Scientist: The target is an endopeptidase from Cupriavidus: MNGYDPTDIRAQERARHEQARKGEHDQRVLLDDVSRLMSRKEGRRFVRHLLGAAGTYQSCFSTNALQMAHSEGKREIGQYLLVLIQQACPERYLEMLSEHMKDERSSDRPNAN

The starting antibody Fv has heavy (HC) and light (LC) chains, each numbered sequentially: VH: QVQLVQSGAEVKKPGSSVKVSCKASGGTFSKAYYSWVRQAPGQGLEWMGWIIDKTGEINYAQKFQGRVIITADESSNTAYMELNSLKSEDTAVYYCAKNDLIKIKKNLYLIDIDSQIWGQGTMVTVSS VL: DIVLTQTPLSLPVSLGDQASISCRSSQSRLFKNVNNLLHWYLQKPGQSPKLLIYKVSNRASGVPDRFSGSGSGTDFTLKISRVEAEDLGVYFCSQLVLFISQTFGAGTKLELK

This is the structural model for those sequences.
Amino acid sequence: MNGYDPTDIRAQERARHEQARKGEHDQRVLLDDVSRLMSRKEGRRFVRHLLGAAGTYQSCFSTNALQMAHSEGKREIGQYLLVLIQQACPERYLEMLSEHMKDERSSDRPNAN
Amino acid sequence: QVQLVQSGAEVKKPGSSVKVSCKASGGTFSKAYYSWVRQAPGQGLEWMGWIIDKTGEINYAQKFQGRVIITADESSNTAYMELNSLKSEDTAVYYCAKNDLIKIKKNLYLIDIDSQIWGQGTMVTVSS
Amino acid sequence: DIVLTQTPLSLPVSLGDQASISCRSSQSRLFKNVNNLLHWYLQKPGQSPKLLIYKVSNRASGVPDRFSGSGSGTDFTLKISRVEAEDLGVYFCSQLVLFISQTFGAGTKLELK
Repeated sequence: MNGYDPTDIRAQERARHEQARKGEHDQRVLLDDVSRLMSRKEGRRFVRHLLGAAGTYQSCFSTNALQMAHSEGKREIGQYLLVLIQQACPERYLEMLSEHMKDERSSDRPNAN
Repeated sequence: QVQLVQSGAEVKKPGSSVKVSCKASGGTFSKAYYSWVRQAPGQGLEWMGWIIDKTGEINYAQKFQGRVIITADESSNTAYMELNSLKSEDTAVYYCAKNDLIKIKKNLYLIDIDSQIWGQGTMVTVSS
Repeated sequence: DIVLTQTPLSLPVSLGDQASISCRSSQSRLFKNVNNLLHWYLQKPGQSPKLLIYKVSNRASGVPDRFSGSGSGTDFTLKISRVEAEDLGVYFCSQLVLFISQTFGAGTKLELK
């Protein structure tokens, strides 16, 4: 026996506690990384591009069920990115948007949303 | 104390439009987040869209895209919601809600979630 | 896209009872470690909704300490330790993704037996 006993409730509780600690640490690292990325203009431009590419702001309706499922999957990733921003640095979203509107006035490029 | 006062009840025919106003009174604010939520009789709450009155940025619930127009007039502290092509299913009480924006730095704002206040609601009845 | 399922839809109580209301999100497990997006509202009879709990567990200003919120991931709970007459009404859970969208559960009516 390599030390694990599935009937040992105390050991199972310790294992769950350790996994929860690791999950909290990993989430904190992720949110810190998102904050750092969003703190720089080039990072905000990259995130804005990803949100557009994911179709985050677009309807996913399609008469083809497989195409609709594909589009919903992409949109879910964009929504997850928005949720990460909201958790880490919600103030940076408005900053990102303001920069996008300024860029559109300067360049006469199509609105990328 | 800031209050949101909405325009009065309206009775409309199918196919027409309605425009509901929501005026913030008892104070002056330069930046706010306005949202619109409706409630059909005996039903739950349904989000319609939001606007940031200073920047003009908007977003609409997908269900209302193409039928709803949300605007704001910062000079009068009033937000508006217009719903077009009315159907009997649009019979509901329409609420506006407002949150303050907290300026952290130039171009850096947070929504103050705890600041939220609601208007009294506007009954819109759509019947033939 | 996100569905919030509240249970029960009707909760008959006597004054002084403890009450518990559940809210479950349809979000995928991708959002498992994301919290702080879930809010609770109370709509008393004939009144506008009012924010009760924000970001899972924070009481809004003026809300008595008999109200508490908890949960994480996709499962959330509102508890009232001792129901008073002014607590009667409909409770809604809501998810707010900043500057993007808001979703409401169907509501739980807290009413006298």

Colleague: Every structure and outcome here is a model's prediction, not a measurement.

Scientist: With HC p.Leu108Phe + LC p.Asn36Tyr + LC p.Ile100Phe, would you predict a stronger or weaker binder?

Colleague: Much weaker, as modelled. Originally, HC Leu108 lies against target Glu91, Arg92 and Glu95, LC Asn36 hydrogen-bonds to target Gln87, and LC Ile100 meets target Tyr57 and Leu82. The variant has no reliable placement, perhaps because the rings crowd these sites. The start remains the incumbent.

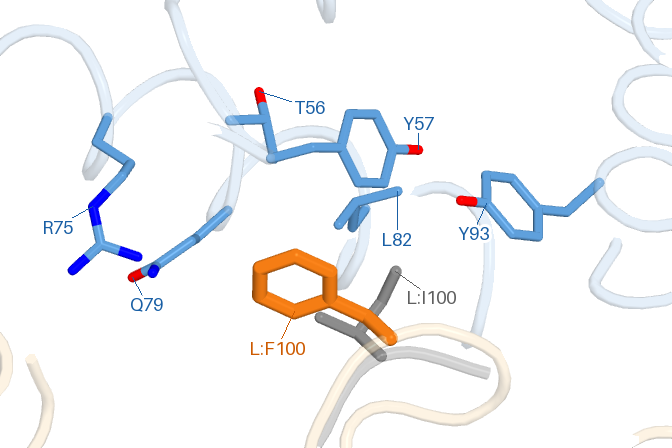
LC p.Ile100Phe near target Tyr57 and Leu82, with the old side chain gray, the new orange and target residues blue. Throughout, dashed lines are the polar contacts of just the one model drawn; the description keeps to bonds found in a majority of the models.

Scientist: Does HC p.Gly56Asp + HC p.Leu108Gln retain less predicted affinity than the incumbent?

Colleague: No, it holds more, and both swaps carry forward. In CDR-H3, Gln108 keeps leucine's contacts and hydrogen-bonds to target Glu95, whose backbone now bonds with that of HC Asn107. An amide plausibly suits this charged patch. HC 56 makes no lasting contact either way, but could contribute indirectly.

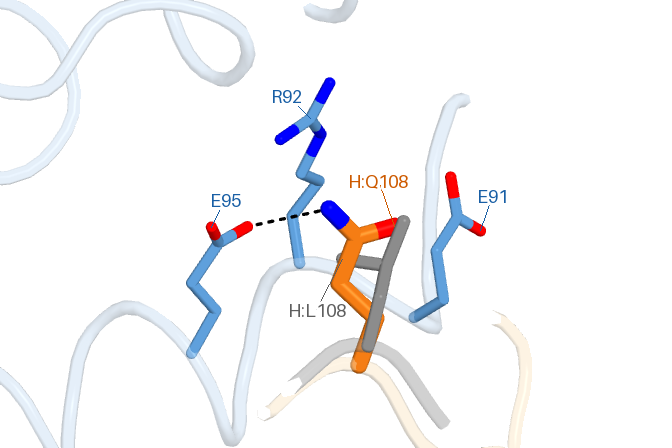
HC p.Leu108Gln beside target Glu91, Arg92 and Glu95.

Scientist: What would you expect HC p.Tyr109Asn + LC p.Leu30Ala + LC p.Leu37Val to do to binding?

Colleague: Probably weaken it greatly. HC Tyr109 covers target Leu94, LC Leu30 target Tyr80, and LC Leu37 target Val83 and Gln86. Shrinking them together may strip too much nonpolar surface; no dependable pose emerges.

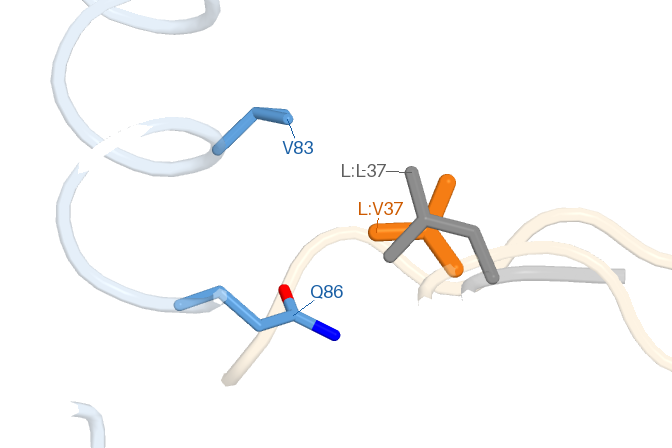
LC p.Leu37Val beside target Val83 and Gln86.

Scientist: Which way does predicted affinity move with HC p.Asn107Met + LC p.Val34Glu + LC p.Asn36Ser + LC p.Ile100Leu?

Colleague: Sharply downward. HC Met107 keeps the backbone bond, and LC Glu34 gains a hydrogen bond to target Gln87. But the binder shifts, LC Ser36 loses a marginal contact, and LC Leu100 leaves target Tyr57 and Tyr93. Charge beside target Val83 may also cost something.

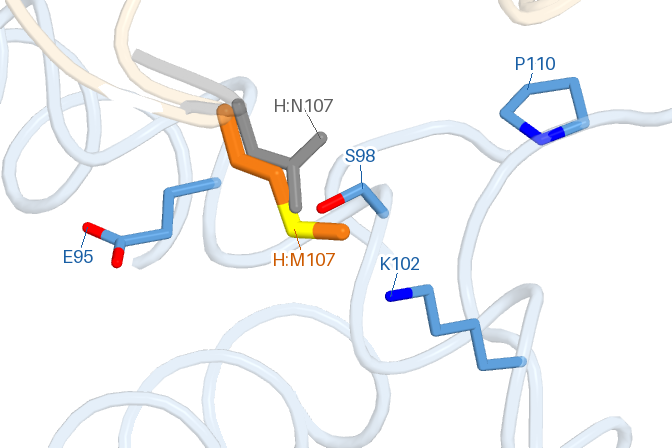
HC p.Asn107Met near target Glu95, Ser98 and Lys102.

Scientist: What would you expect from HC p.Leu110Pro + LC p.Phe31Trp + LC p.Leu37Met + LC p.Leu98Ile?

Colleague: Expect far weaker binding, with no credible docking. In the incumbent, HC Leu110 rests on target Pro90 and Glu91, while LC Phe31, Leu37 and Leu98 line the target helix from Glu76 to Gln86. Proline could distort CDR-H3, though any of these shape changes might be responsible.

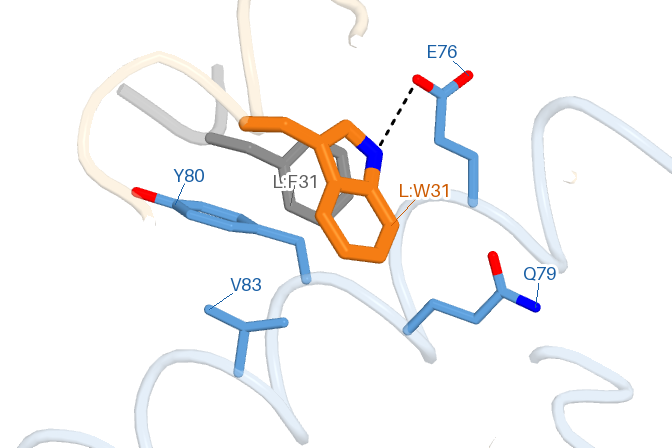
LC p.Phe31Trp beside target Glu76, Gln79, Tyr80 and Val83.

Scientist: Would HC p.Tyr33Phe + HC p.Gln108Leu + HC p.Ile113Pro + LC p.Val97Leu make a stronger or weaker binder?

Colleague: Weaker, by prediction. Leucine at HC 108 cannot hydrogen-bond to target Glu95, and the neighboring backbone bond disappears too. LC Leu97 trades target Leu82 for Gln79. HC 33 and 113 stay off the interface but could affect loop shape.

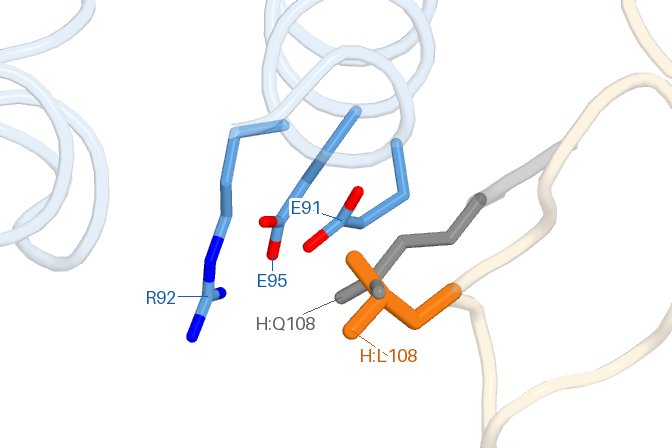
HC p.Gln108Leu beside target Glu91, Arg92 and Glu95.

Scientist: Does HC p.Leu110Thr + LC p.Leu30Tyr + LC p.Val97Thr retain less affinity?

Colleague: Yes, less is predicted. HC Thr110 keeps leucine's partners, and LC Tyr30 extends to target Glu76 and Ile77. However, LC Thr97 loses target Leu82 and only grazes Val83, while LC Leu98 loses packing. A hydroxyl may suit that greasy patch poorly.

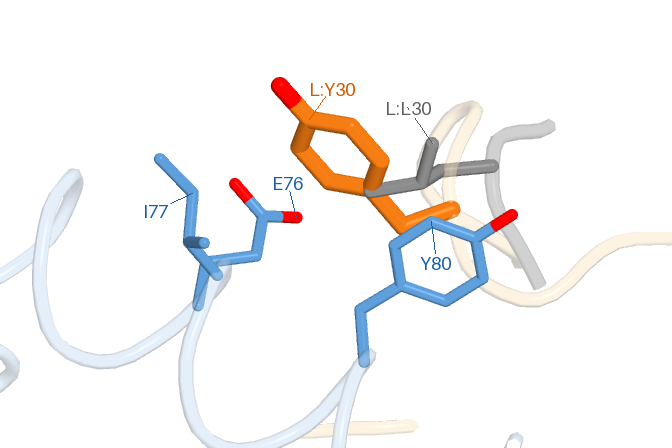
LC p.Leu30Tyr beside target Glu76, Ile77 and Tyr80.

Scientist: What should HC p.Lys54Leu + HC p.Thr55Val + LC p.Ile100Val do to binding?

Colleague: Probably strengthen it, giving a new incumbent. In CDR-H2, position 54 still makes no lasting contact, while Val55 newly brushes nonpolar target Leu94 and Met101. LC Val100 keeps target Tyr57, Leu82 and Tyr93, and LC Asp1 gains a hydrogen bond to target Gln79. These modest changes don't reveal which swap helps.

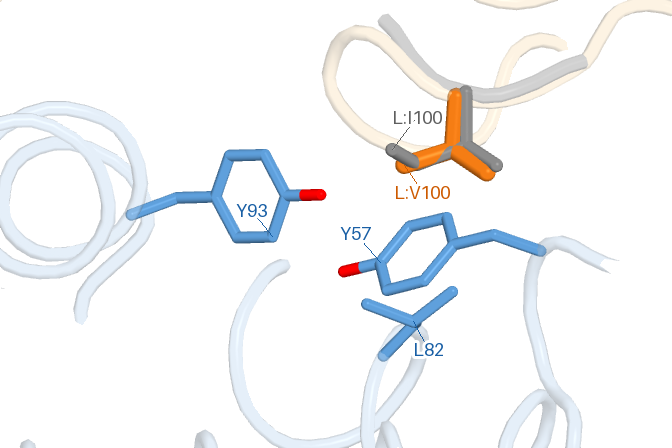
LC p.Ile100Val beside target Tyr57, Leu82 and Tyr93.

Scientist: Where does affinity move with HC p.Asn107Gly + LC p.Leu37Tyr?

Colleague: Essentially nowhere in the prediction, so the incumbent stays. HC Gly107 loses packing against target Glu95 but keeps the backbone bond, which needs no side chain. LC Tyr37 meets target Gln86, as leucine does.

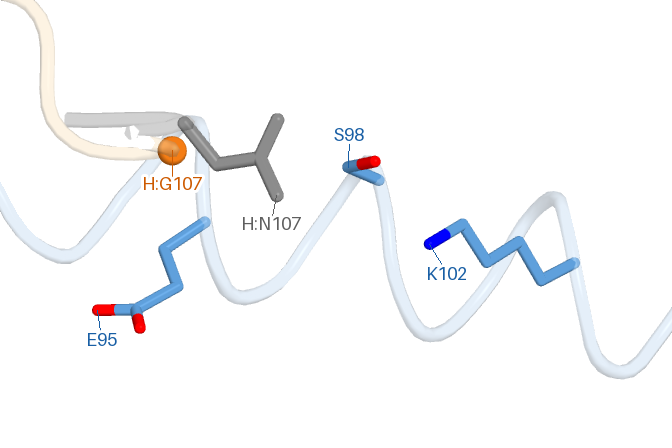
HC p.Asn107Gly near target Glu95, Ser98 and Lys102.

Scientist: What would you expect from LC p.Leu30Phe + LC p.Phe31Leu + LC p.Leu98Phe?

Colleague: Expect roughly unchanged binding. LC Phe30 keeps target Glu76 and Tyr80, LC Leu31 disengages, and LC Phe98 retains only its backbone bond to target Gln86. The pose shifts, and new HC contacts with target Gln58, Ser59 and Leu97 may compensate.

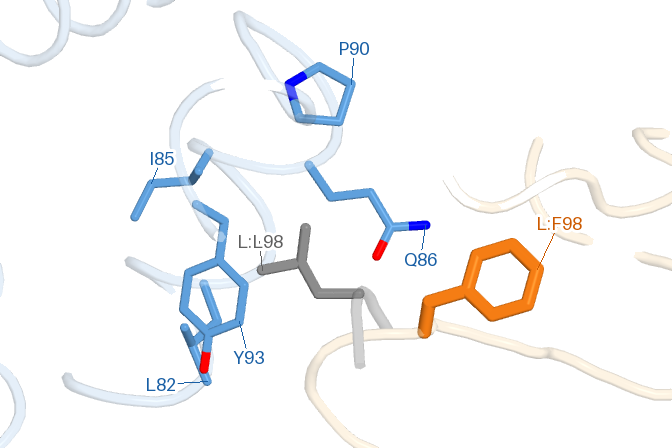
LC p.Leu98Phe near target Leu82, Gln86 and Tyr93.

Scientist: Is HC p.Gln108Gly + HC p.Gln116Glu + LC p.Leu37Tyr + LC p.Val97Leu stronger or weaker?

Colleague: Neither; it is predicted to be comparable. HC Gly108 gives up the hydrogen bond to target Glu95, so that bond appears dispensable here. LC Leu97 loosens, and HC 116 stays off the interface. LC Tyr37 adds target Gln87 and HC Val55 reaches target Leu97 and Ser98, possibly offsetting the losses.

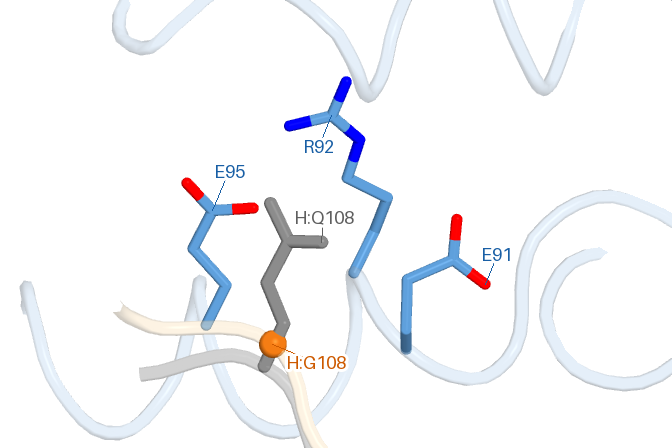
HC p.Gln108Gly near target Glu91, Arg92 and Glu95.

Scientist: Does HC p.Ile52Thr + LC p.Leu30Tyr retain less affinity?

Colleague: No, about the same is predicted. HC Thr52 lets go of target Leu94, but HC Val55 settles against it, perhaps filling in. LC Tyr30 keeps leucine's partners, target Glu76 and Tyr80.

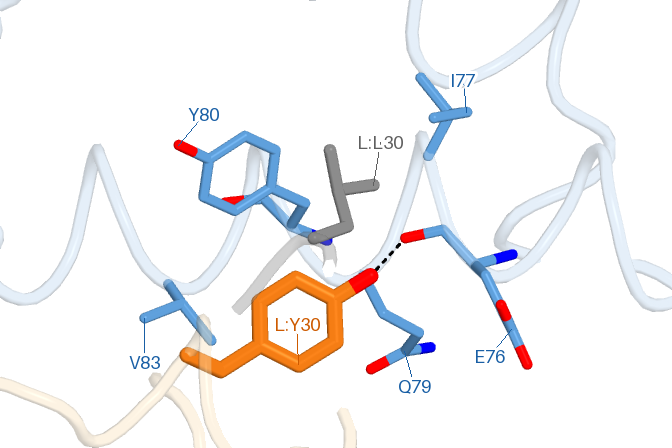
LC p.Leu30Tyr near target Glu76 and Tyr80, with the old binder overlaid on the new pose.

Scientist: What would you expect HC p.Ile104Asp + LC p.Asn35Ser + LC p.Val97Thr to do?

Colleague: Probably weaken binding substantially. HC Asp104, like isoleucine, only skims target Glu91, but its negative charge may repel that acidic stretch; HC Asn107 and Gln108 both lose contacts with target Glu95. LC 35 loses a backbone hydrogen bond to target Gln87, and LC Thr97 again leaves target Leu82.

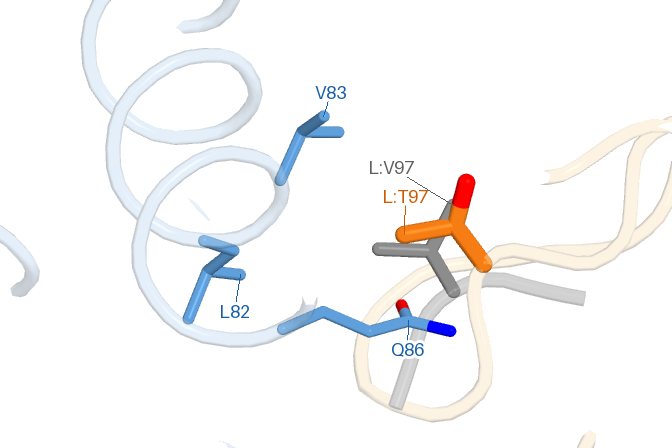
LC p.Val97Thr near target Leu82, Val83 and Gln86.

Scientist: Which way does affinity go with LC p.Val34Gly + LC p.Val97Leu?

Colleague: As computed, it stays about level. LC Gly34 surrenders packing on target Tyr80 and Val83, while LC Leu97 keeps target Leu82 and Val83 and adds Gln79. The changes may cancel.

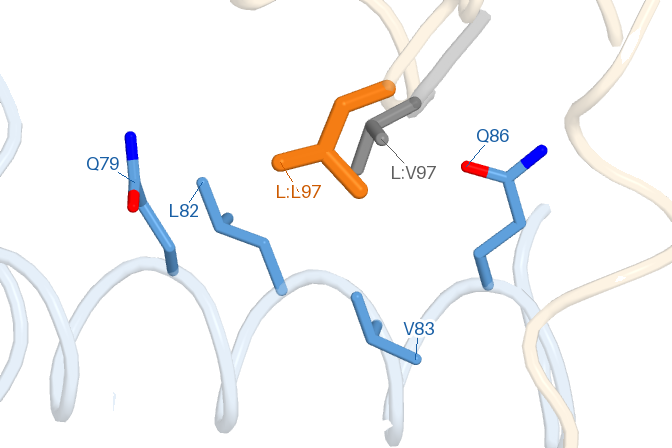
LC p.Val97Leu beside target Gln79, Leu82 and Val83.

Scientist: What would you expect from HC p.Asn107Gly + LC p.Phe31His + LC p.Leu37Tyr + LC p.Val97Leu?

Colleague: Expect stronger binding; this becomes the incumbent. HC Gly107 keeps its backbone bond and LC Tyr37 adds target Gln87, but LC His31 retains only target Tyr80 and LC Leu97 makes only glancing contact. HC Trp50 gains target Tyr57, and HC Val55 gains target Leu97 and Ser98. Histidine is the only previously untried swap, yet the contacts don't explain the gain, which may need the combination.

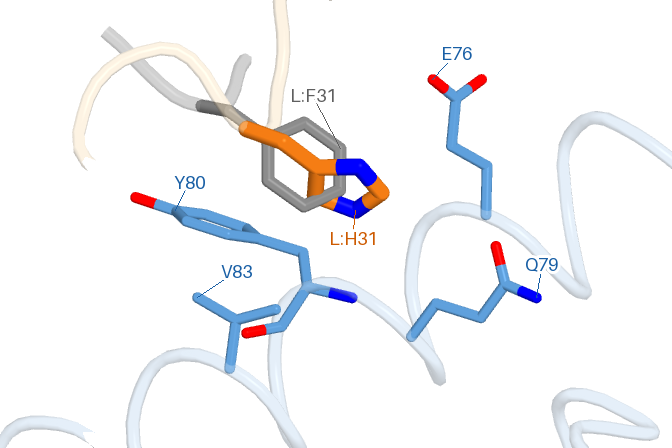
LC p.Phe31His near target Glu76, Gln79, Tyr80 and Val83.

Scientist: Would HC p.Gly107Ser + LC p.Leu30Gly + LC p.Tyr37Asp bind more strongly or weakly?

Colleague: Neither, as modelled, so the incumbent stands. HC Ser107 exchanges the backbone bond for packing on target Glu95. LC Gly30 loses target Glu76 and Tyr80, and LC Asp37 replaces ring packing with a hydrogen bond to target Gln86. These sites seem accommodating.

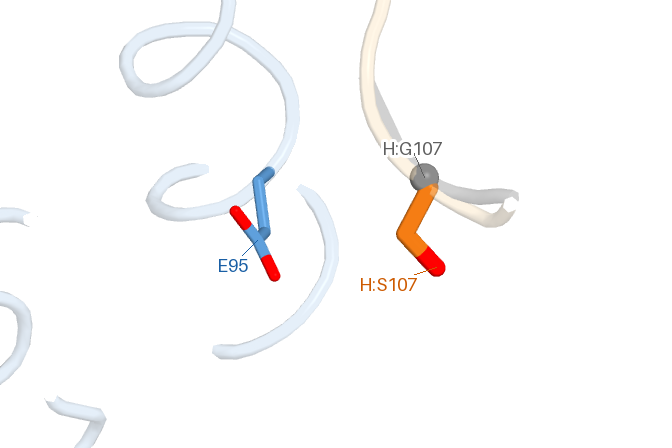
HC p.Gly107Ser beside target Glu95.

Scientist: Does HC p.Ile58Gly + LC p.Leu30Ile + LC p.Phe99Leu retain less affinity?

Colleague: Yes, less is predicted. HC 58 still just skirts target Tyr57, and LC Ile30 keeps leucine's partners. LC Leu99 loses phenylalanine's packing on target Leu82 and Pro90 and its backbone bond to target Tyr57, which HC Trp50 also releases. The ring may fill this hollow better, though glycine could also loosen CDR-H2.

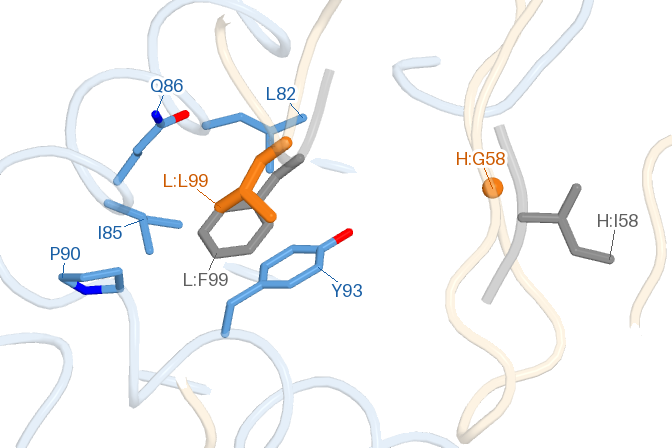
LC p.Phe99Leu, made with HC p.Ile58Gly, near target Leu82, Gln86, Pro90 and Tyr93.

Scientist: Which design is best overall?

Colleague: The one combining the swaps from rounds two, eight and fifteen, predicted to bind far better than the start: VH: QVQLVQSGAEVKKPGSSVKVSCKASGGTFSKAYYSWVRQAPGQGLEWMGWIIDLVDEINYAQKFQGRVIITADESSNTAYMELNSLKSEDTAVYYCAKNDLIKIKKGQYLIDIDSQIWGQGTMVTVSS VL: DIVLTQTPLSLPVSLGDQASISCRSSQSRLHKNVNNYLHWYLQKPGQSPKLLIYKVSNRASGVPDRFSGSGSGTDFTLKISRVEAEDLGVYFCSQLLLFVSQTFGAGTKLELK

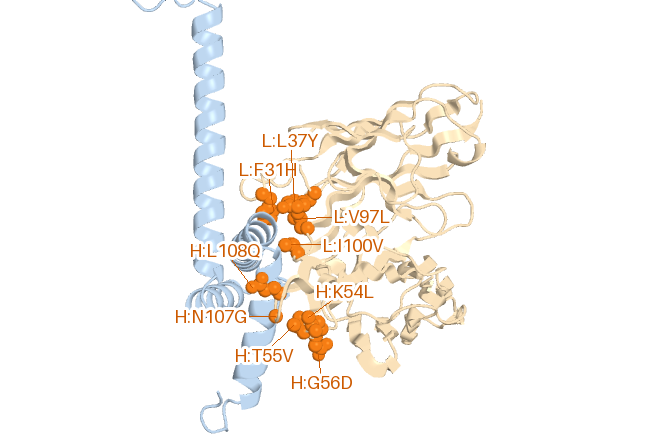
The final complex, target pale blue and binder pale orange, with side chains that differ from the start as orange spheres.

Scientist: So what does this target want?

Colleague: The predictions favor nonpolar packing on its helices, edged by hydrogen bonds. In CDR-L3, that means aromatic Phe99 against target Leu82, Pro90 and Tyr93, compact Val100 alongside, and the backbone of Leu98 bonded to target Gln86. HC Ile52, Tyr109 and Leu110 cover target Leu94 and Pro90, while HC Trp50 and Val55 extend the interface to target Tyr57 and Leu97. Beside target Glu95, they favor glycine at HC 107 and polar glutamine at HC 108. LC His31 and Tyr37 offer polar rings to target Tyr80 and Gln87, while LC 30 tolerates varied sizes.

They lean against threonine at LC 97, acids at HC 104 or LC 34, proline in CDR-H3, and enlarging or shrinking several contact residues together. Every swap comes in a group, so each single-position preference remains an inference.